# Reshaping a minibinder against HmuV

Let me start with a tryptophan. It sat on a target helix, its broad ring beside a run of largely hydrophobic strands. The target was HmuV, the ATP-binding protein of a hemin importer from Enterobacterales, and our binder had 63 residues.

Here is the target: MAEVAGLTGCGGLLDRSYLHLSGGEQQRVQLARVLAQLWRDGEPQGFLFLDEPTSALDLYHQQHILRLLHRLTRQGKLMVCTVLHDLNQASLWADRIILLHRGSLVAQGIPQQVLNTETLQHWYGAELIVHTATPHQRPQVMLLP

And here is the starting design: MEEIEIIVKDDDPELLRLIADELNKAGGRAEIDMKKPAKEVYPIVKVMVEYPPGTFFIVIKIN

Here is the predicted structure of the unmutated complex.
Amino acid sequence: MAEVAGLTGCGGLLDRSYLHLSGGEQQRVQLARVLAQLWRDGEPQGFLFLDEPTSALDLYHQQHILRLLHRLTRQGKLMVCTVLHDLNQASLWADRIILLHRGSLVAQGIPQQVLNTETLQHWYGAELIVHTATPHQRPQVMLLP
Amino acid sequence: MEEIEIIVKDDDPELLRLIADELNKAGGRAEIDMKKPAKEVYPIVKVMVEYPPGTFFIVIKIN
């Protein structure tokens, strides 16, 4: 428990009433609880699904959580699936992206395969461009004014 | 082949079903067992997966 609290930045939060915590603090506590349930032999193992885990967080904490999840997946025993709305964060962190439109799968693959101008303009109905400097770099999505 | 328990924070069973369907299309086997936990915190789903352990999936939903 203490190791998980340190990883999620909620060591001081565990002593306080949950309902008196901010929404972002509550999300970090819930992540810590879920990771503790998956904790075996000093590391999390299995499959973790998180629906919009960054929605109540400022940019600093959004980066921290996504970096943490990415790092935990690199240990090789934890698979993570999370829902995000930020295409550039999805591009930066995902091994695979699953694109759903109205509950139907419309594209899936590595970020370079899914995040392209044609695909995103078609399904979002929005004016944007996707830039990839090299084939192995993560795509960057830019909305057009 | 490994059985994996999925802990779902928010009760969106349609999204969870779509994730299970996607895992099954990729060569895995996903069974959804919507057990009530003893403390009613999260539903648990058992999933058999054939992607490498340590895969980070990100879902983007477009309405």

Every structure and outcome here was computed by a model that predicts and rates interfaces, and none was measured.

In the starting model, the binder's last strand lay between two target strands, hydrogen-bonding to both backbones. Each step was compared with the baseline, the best design so far. Changed residues are always the binder's, and their contact partners are the target's.

## V49L and G54Y

Val49, in the second helix, had no lasting contact, while the loop residue Gly54 hydrogen-bonded through its backbone to Arg74. Together, the changes were predicted to make binding worse. The model could no longer place the binder reliably. Perhaps the loop needed glycine's flexibility, though either change could have been responsible.

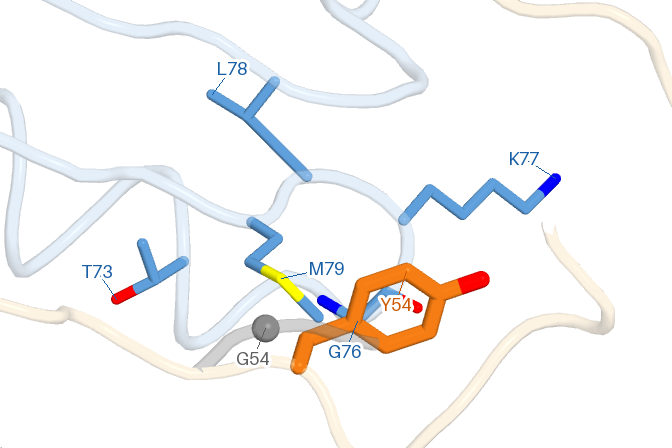
G54Y near target Thr73, Lys77 and Leu78, with the old side chain gray, the new one orange and target residues blue. Throughout, dashed lines are the polar contacts of just the one model drawn; only those that persist from model to model count as bonds in the text.

## F56I and F57R

Both phenylalanines sat on the last strand. Phe56 nestled against Leu69, His70, Thr73, Val80, Thr82 and Trp93, and Phe57 against Met79, Cys81 and Arg96. The predicted effect was unfavorable, and no dependable pose emerged. Losing both rings while putting a charge beside Arg96 plausibly spoiled the fit.

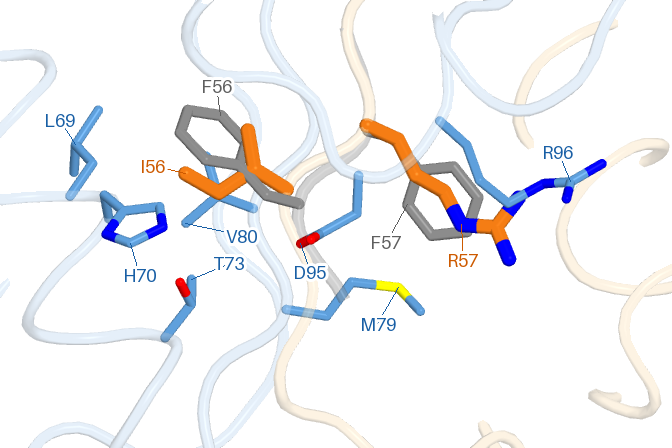
F56I and F57R with target Leu69, His70, Met79 and Arg96.

## V41L

Val41, in the second helix, had no regular partner. The computed outlook for leucine was neutral. It reached Tyr18 and Gln30, but these outlying contacts apparently added little, so the baseline stayed.

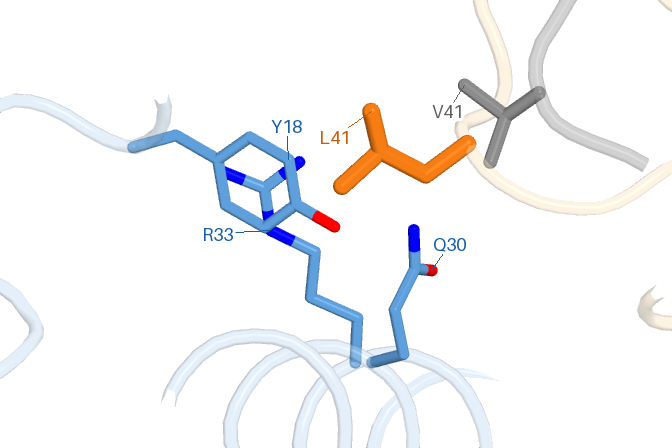
V41L near target Tyr18, Gln30 and Arg33, with the old binder laid onto the new pose.

## P52I and I60G

Pro52 only grazed Met79 from its loop, whereas Ile60, on the last strand, lay among Leu84, His85, Leu87, Ala90 and Leu99. From what the model said, the pair likely diminished binding. The pose became uncertain. Glycine would leave that hydrophobic pocket empty and favors strands poorly, making it my main suspect.

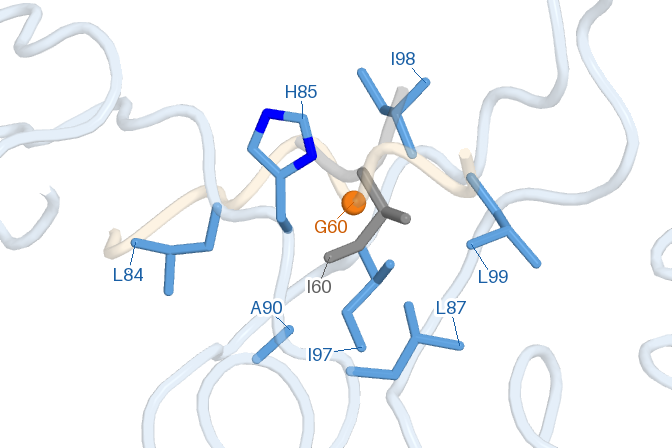
I60G among target Leu84, Leu87, Ala90 and Leu99.

## F56Q and F57H

Here Phe56 was again in its pocket by Trp93, and Phe57 lay over Met79 and Cys81. The changes decreased predicted affinity, leaving no trustworthy pose. Polar side chains probably suited these greasy surfaces poorly.

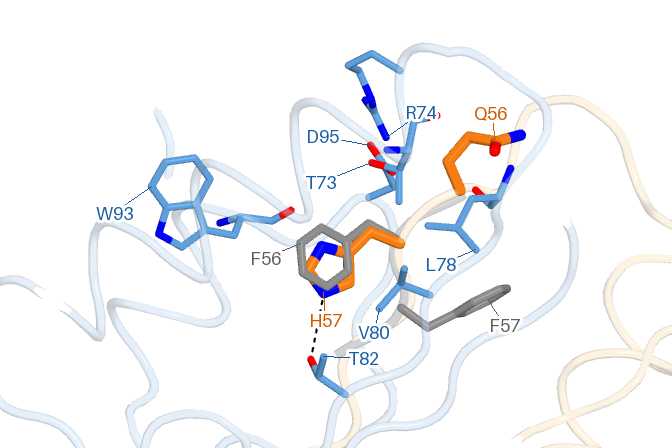
F56Q and F57H with target Thr73, Val80, Thr82 and Trp93.

## E5K and K36H

Neither Glu5, on the first strand, nor Lys36, in a loop, touched the target consistently. The pair was predicted to make binding better, and it became the baseline.

The new residues made no firm contacts either, but the pose shifted. Binder Asp10 moved away from the like charge of target Asp51, and binder Phe57 gained target Ile98. That may have helped, though the contacts did not reveal which change mattered.

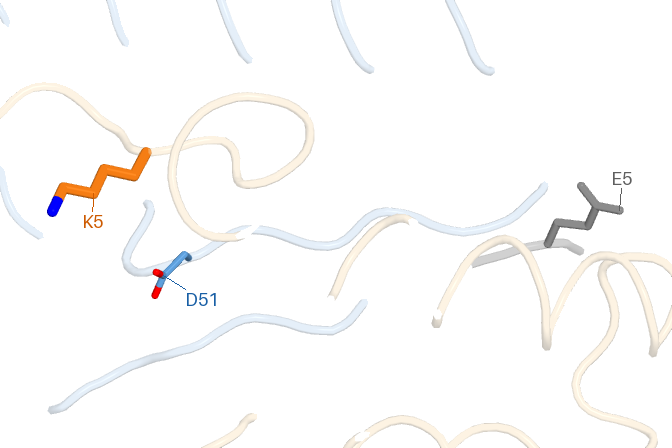
E5K and target Asp51, with the old binder laid onto the new pose.

## I7Y and F57Y

Ile7, on the first strand, had no stable partner, and Phe57 now covered Met79, Cys81, Arg96 and Ile98. The model judged the pair unfavorable and offered no reliable pose. A hydroxyl may have fitted badly at 57, or Tyr7 may have disturbed the binder's fold.

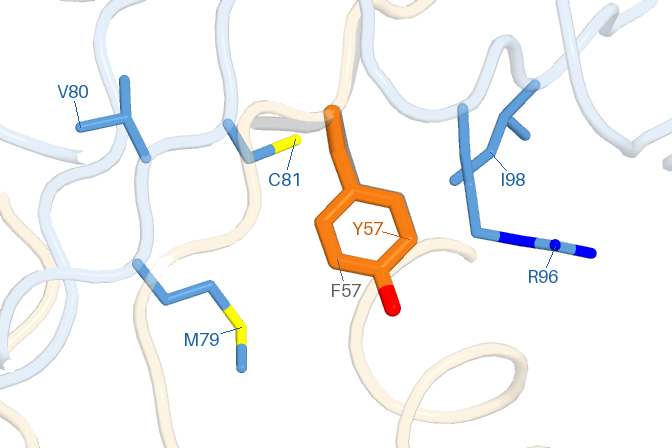
F57Y beside target Met79, Cys81, Arg96 and Ile98.

## P43L

Pro43, in the second helix, brushed Gly103 and Leu105. The predicted outlook was strongly positive, and leucine joined the baseline.

Leu43 itself still only skimmed that surface, now including Ser104. Elsewhere, binder Ala26 met target Phe47, binder Arg29 formed a backbone bond with that same residue, and binder Glu31 reached target Gln37. Proline lacks the amide hydrogen that helices use, so replacing it may have let the binder settle differently.

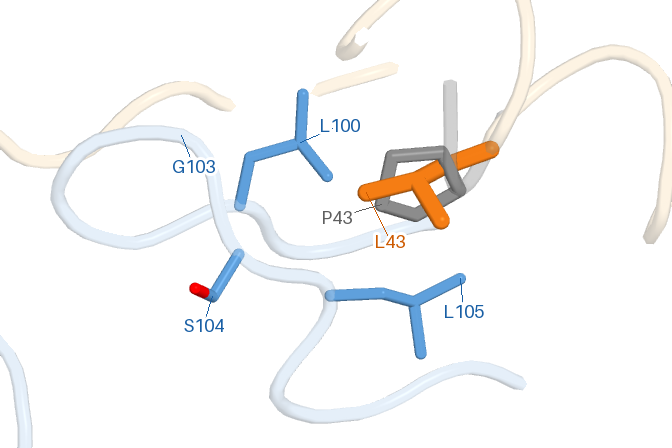
P43L near target Gly103, Ser104 and Leu105.

## P53L and T55F

In the loop before the last strand, Pro53 lightly touched Gly76 and Met79. Thr55 paired with the backbone of Val80 and rested on Asp95 and Arg96. According to the model, these changes likely diminished binding a great deal.

Leu53 leaned on Lys77 and Met79, and Phe55 kept threonine's partners. But the pose moved, and binder Ala26 lost target Phe47. The extra bulk may have displaced the binder.

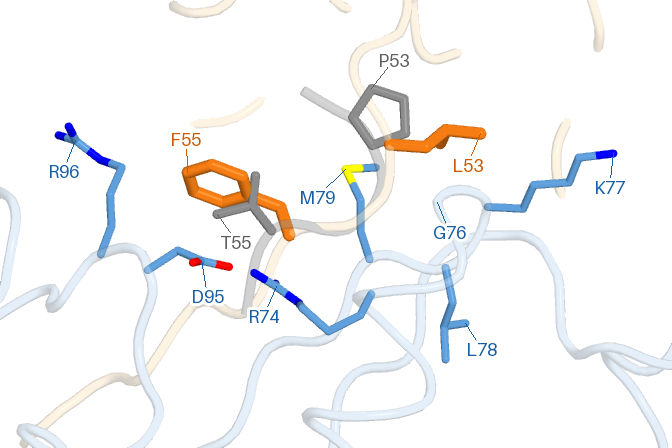
P53L and T55F with target Lys77, Met79, Asp95 and Arg96.

## H36L and F56Y

By now His36 hydrogen-bonded to Asp51 and touched Val83, while Phe56 still filled the Trp93 pocket. The changes increased predicted affinity, and both were carried forward.

Tyr56 kept the ring's contacts and added a hydrogen bond to Thr82. Leu36 made only glancing contact, but nearby, binder Asp33 gained a backbone bond to target Asp51, and binder Met34 reached target Val83. Either change could have supplied the gain.

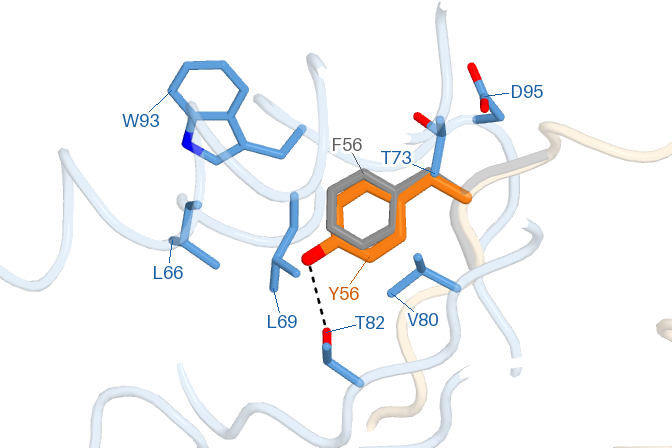
F56Y among target Leu69, Val80, Thr82 and Trp93.

## Y51E

The loop residue Tyr51 lay against Arg96 and hydrogen-bonded to it and to Gln108. Glutamate was predicted to make binding much worse.

You might have expected a salt bridge to Arg96, but Glu51 found no lasting partner and the pose shifted. Charge evidently could not replace the ring's reach and packing.

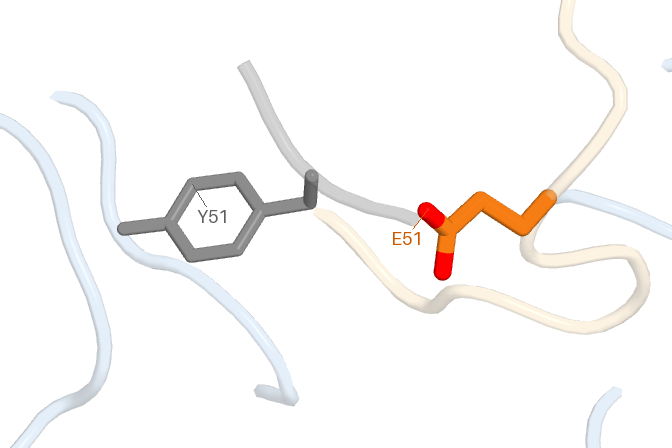
Y51E, with the old binder laid onto the new pose and no target residue close enough to draw.

## P53S and Y56Q

Pro53 skimmed Gly76, Lys77 and Met79, and Tyr56 occupied the Trp93 pocket, bonded to Thr82. The computed verdict was strongly unfavorable.

Ser53 gained a hydrogen bond to the backbone of Gly76. Gln56 kept a bond to Thr82 and added one to the Trp93 backbone, but of its packing partners only Val80 remained. Hydrogen bonds apparently could not compensate for an underfilled pocket.

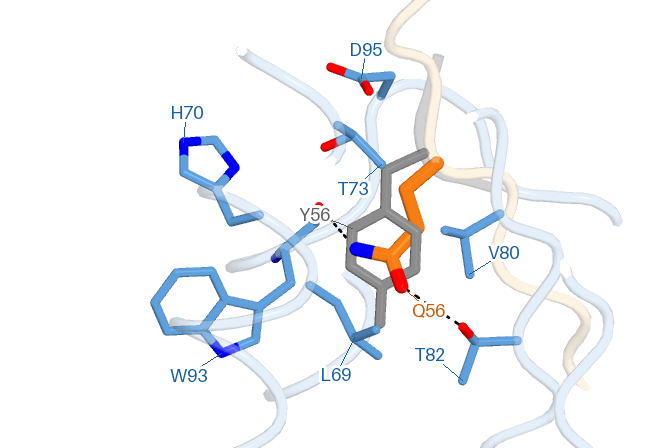
Y56Q with target Leu69, Val80, Thr82 and Trp93.

## V47R and I58K

Val47, in the second helix, touched Ile98 and Gln108. Ile58, on the last strand, sat among Leu84, Ala90, Trp93 and Ala94. The predicted outlook was sharply negative, with no credible pose. Burying charge in such nonpolar surroundings was the likely cost.

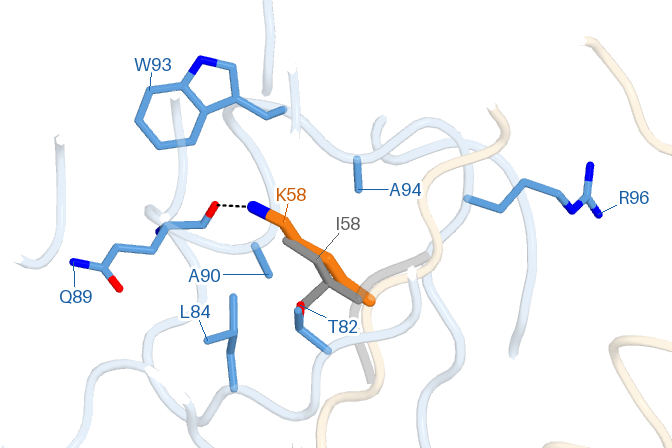
I58K among target Leu84, Ala90, Trp93 and Ala94.

## K35L and M48R

Lys35 hydrogen-bonded to Asp51 through its loop backbone, and Met48 reached from the second helix onto Phe49, Met79 and Cys81. The model suggested that the pair greatly diminished binding.

Neither replacement held a contact, and the pose shifted. Arginine seemed a poor match for methionine's oily patch, although its effect was not isolated.

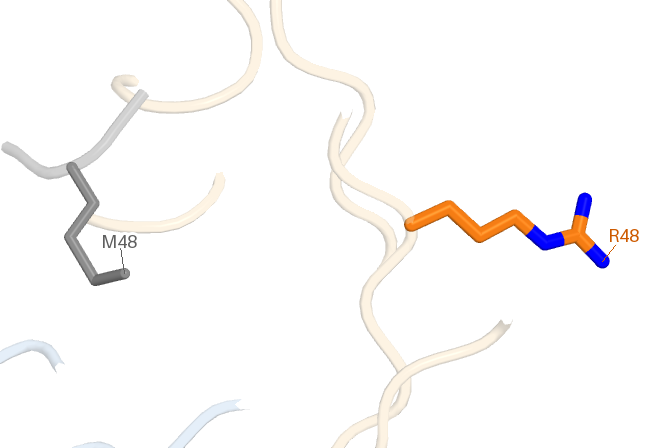
M48R, with the old binder laid onto the new pose and no target residue close enough to draw.

## G54E

Gly54 now made backbone hydrogen bonds to both Arg74 and Leu78. This single change steeply decreased predicted affinity, and the model could not settle on a pose. As with tyrosine earlier, the loop may have needed a shape that only glycine adopts easily.

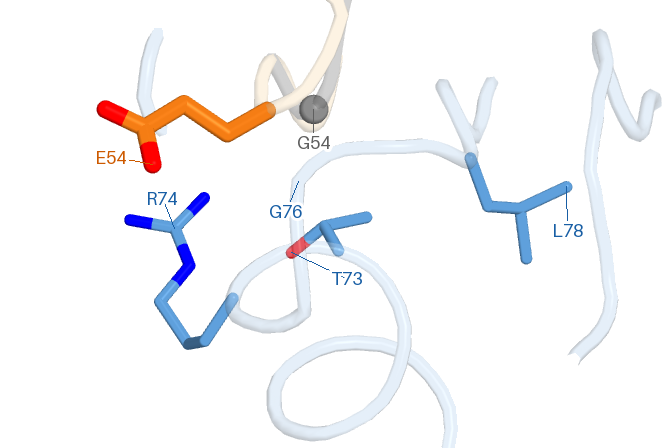
G54E near target Thr73, Arg74, Gly76 and Leu78.

## M34Y and F57M

Met34, on the second strand, touched Phe49 and Val83, while Phe57 spanned Met79, Cys81, Arg96 and Ile98. The pair was predicted to make binding far worse.

The pose moved, Tyr34 lost contact, and Met57 packed against only Cys81 and Ile98. Tyrosine may have been too bulky, or methionine too narrow.

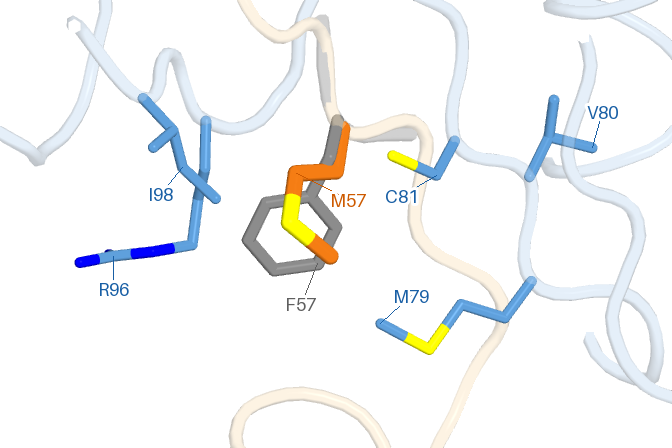
F57M beside target Met79, Cys81, Arg96 and Ile98.

## D33A and F57V

Asp33, on the second strand, paired with the backbones of Phe49 and Asp51, and Phe57 held its usual patch. The modelled effect was highly unfavorable.

Ala33 lost that pairing, Val57 no longer reached Arg96, and binder Arg29 let go of target Gln37 and Leu38. Both a loosened strand and a smaller side chain may have contributed.

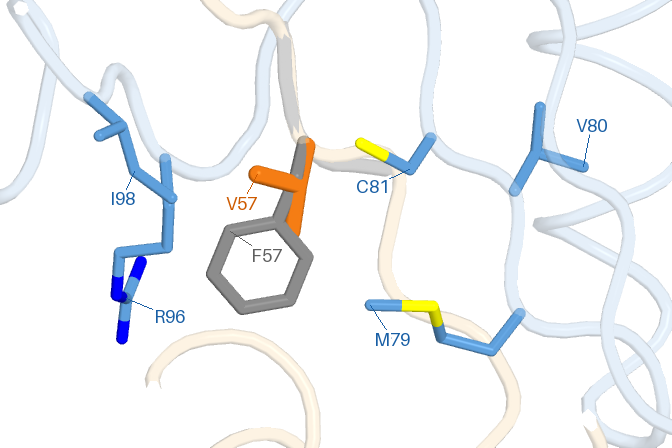
F57V beside target Met79, Cys81, Arg96 and Ile98.

## What this target wants

The best design came from the H36L and F56Y step. Relative to the start it carried E5K, K36L, P43L and F56Y, and it was predicted to bind far better, with a confidently modelled interface.

Here is its sequence: MEEIKIIVKDDDPELLRLIADELNKAGGRAEIDMKLPAKEVYLIVKVMVEYPPGTYFIVIKIN

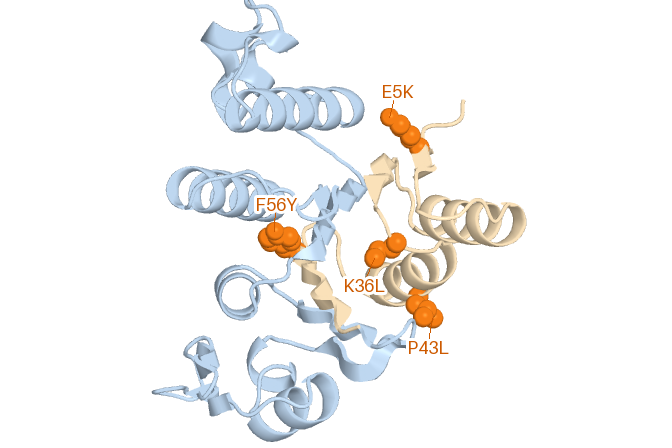
The final complex, with the target pale blue, the binder pale orange and side chains that differ from the start as orange spheres.

The predictions favored a binder strand paired with target residues 80 to 84 on one side and 96 to 102 on the other, backed by a second pairing along target Phe47 to Asp51.

On the binder, they favored an aromatic ring at 56, with tyrosine able to reach target Thr82, then phenylalanine at 57 and hydrophobic side chains at 58 and 60. Methionines at 34 and 48 covered target Phe49. Those preferences rested on paired changes, so the clearest evidence was for leucine over proline at 43, tyrosine over glutamate at 51, and glycine at 54.

What the predictions argued against was putting charge on the hydrophobic patches, crowding the loop before the last strand, and giving up a well-filled pocket for extra hydrogen bonds.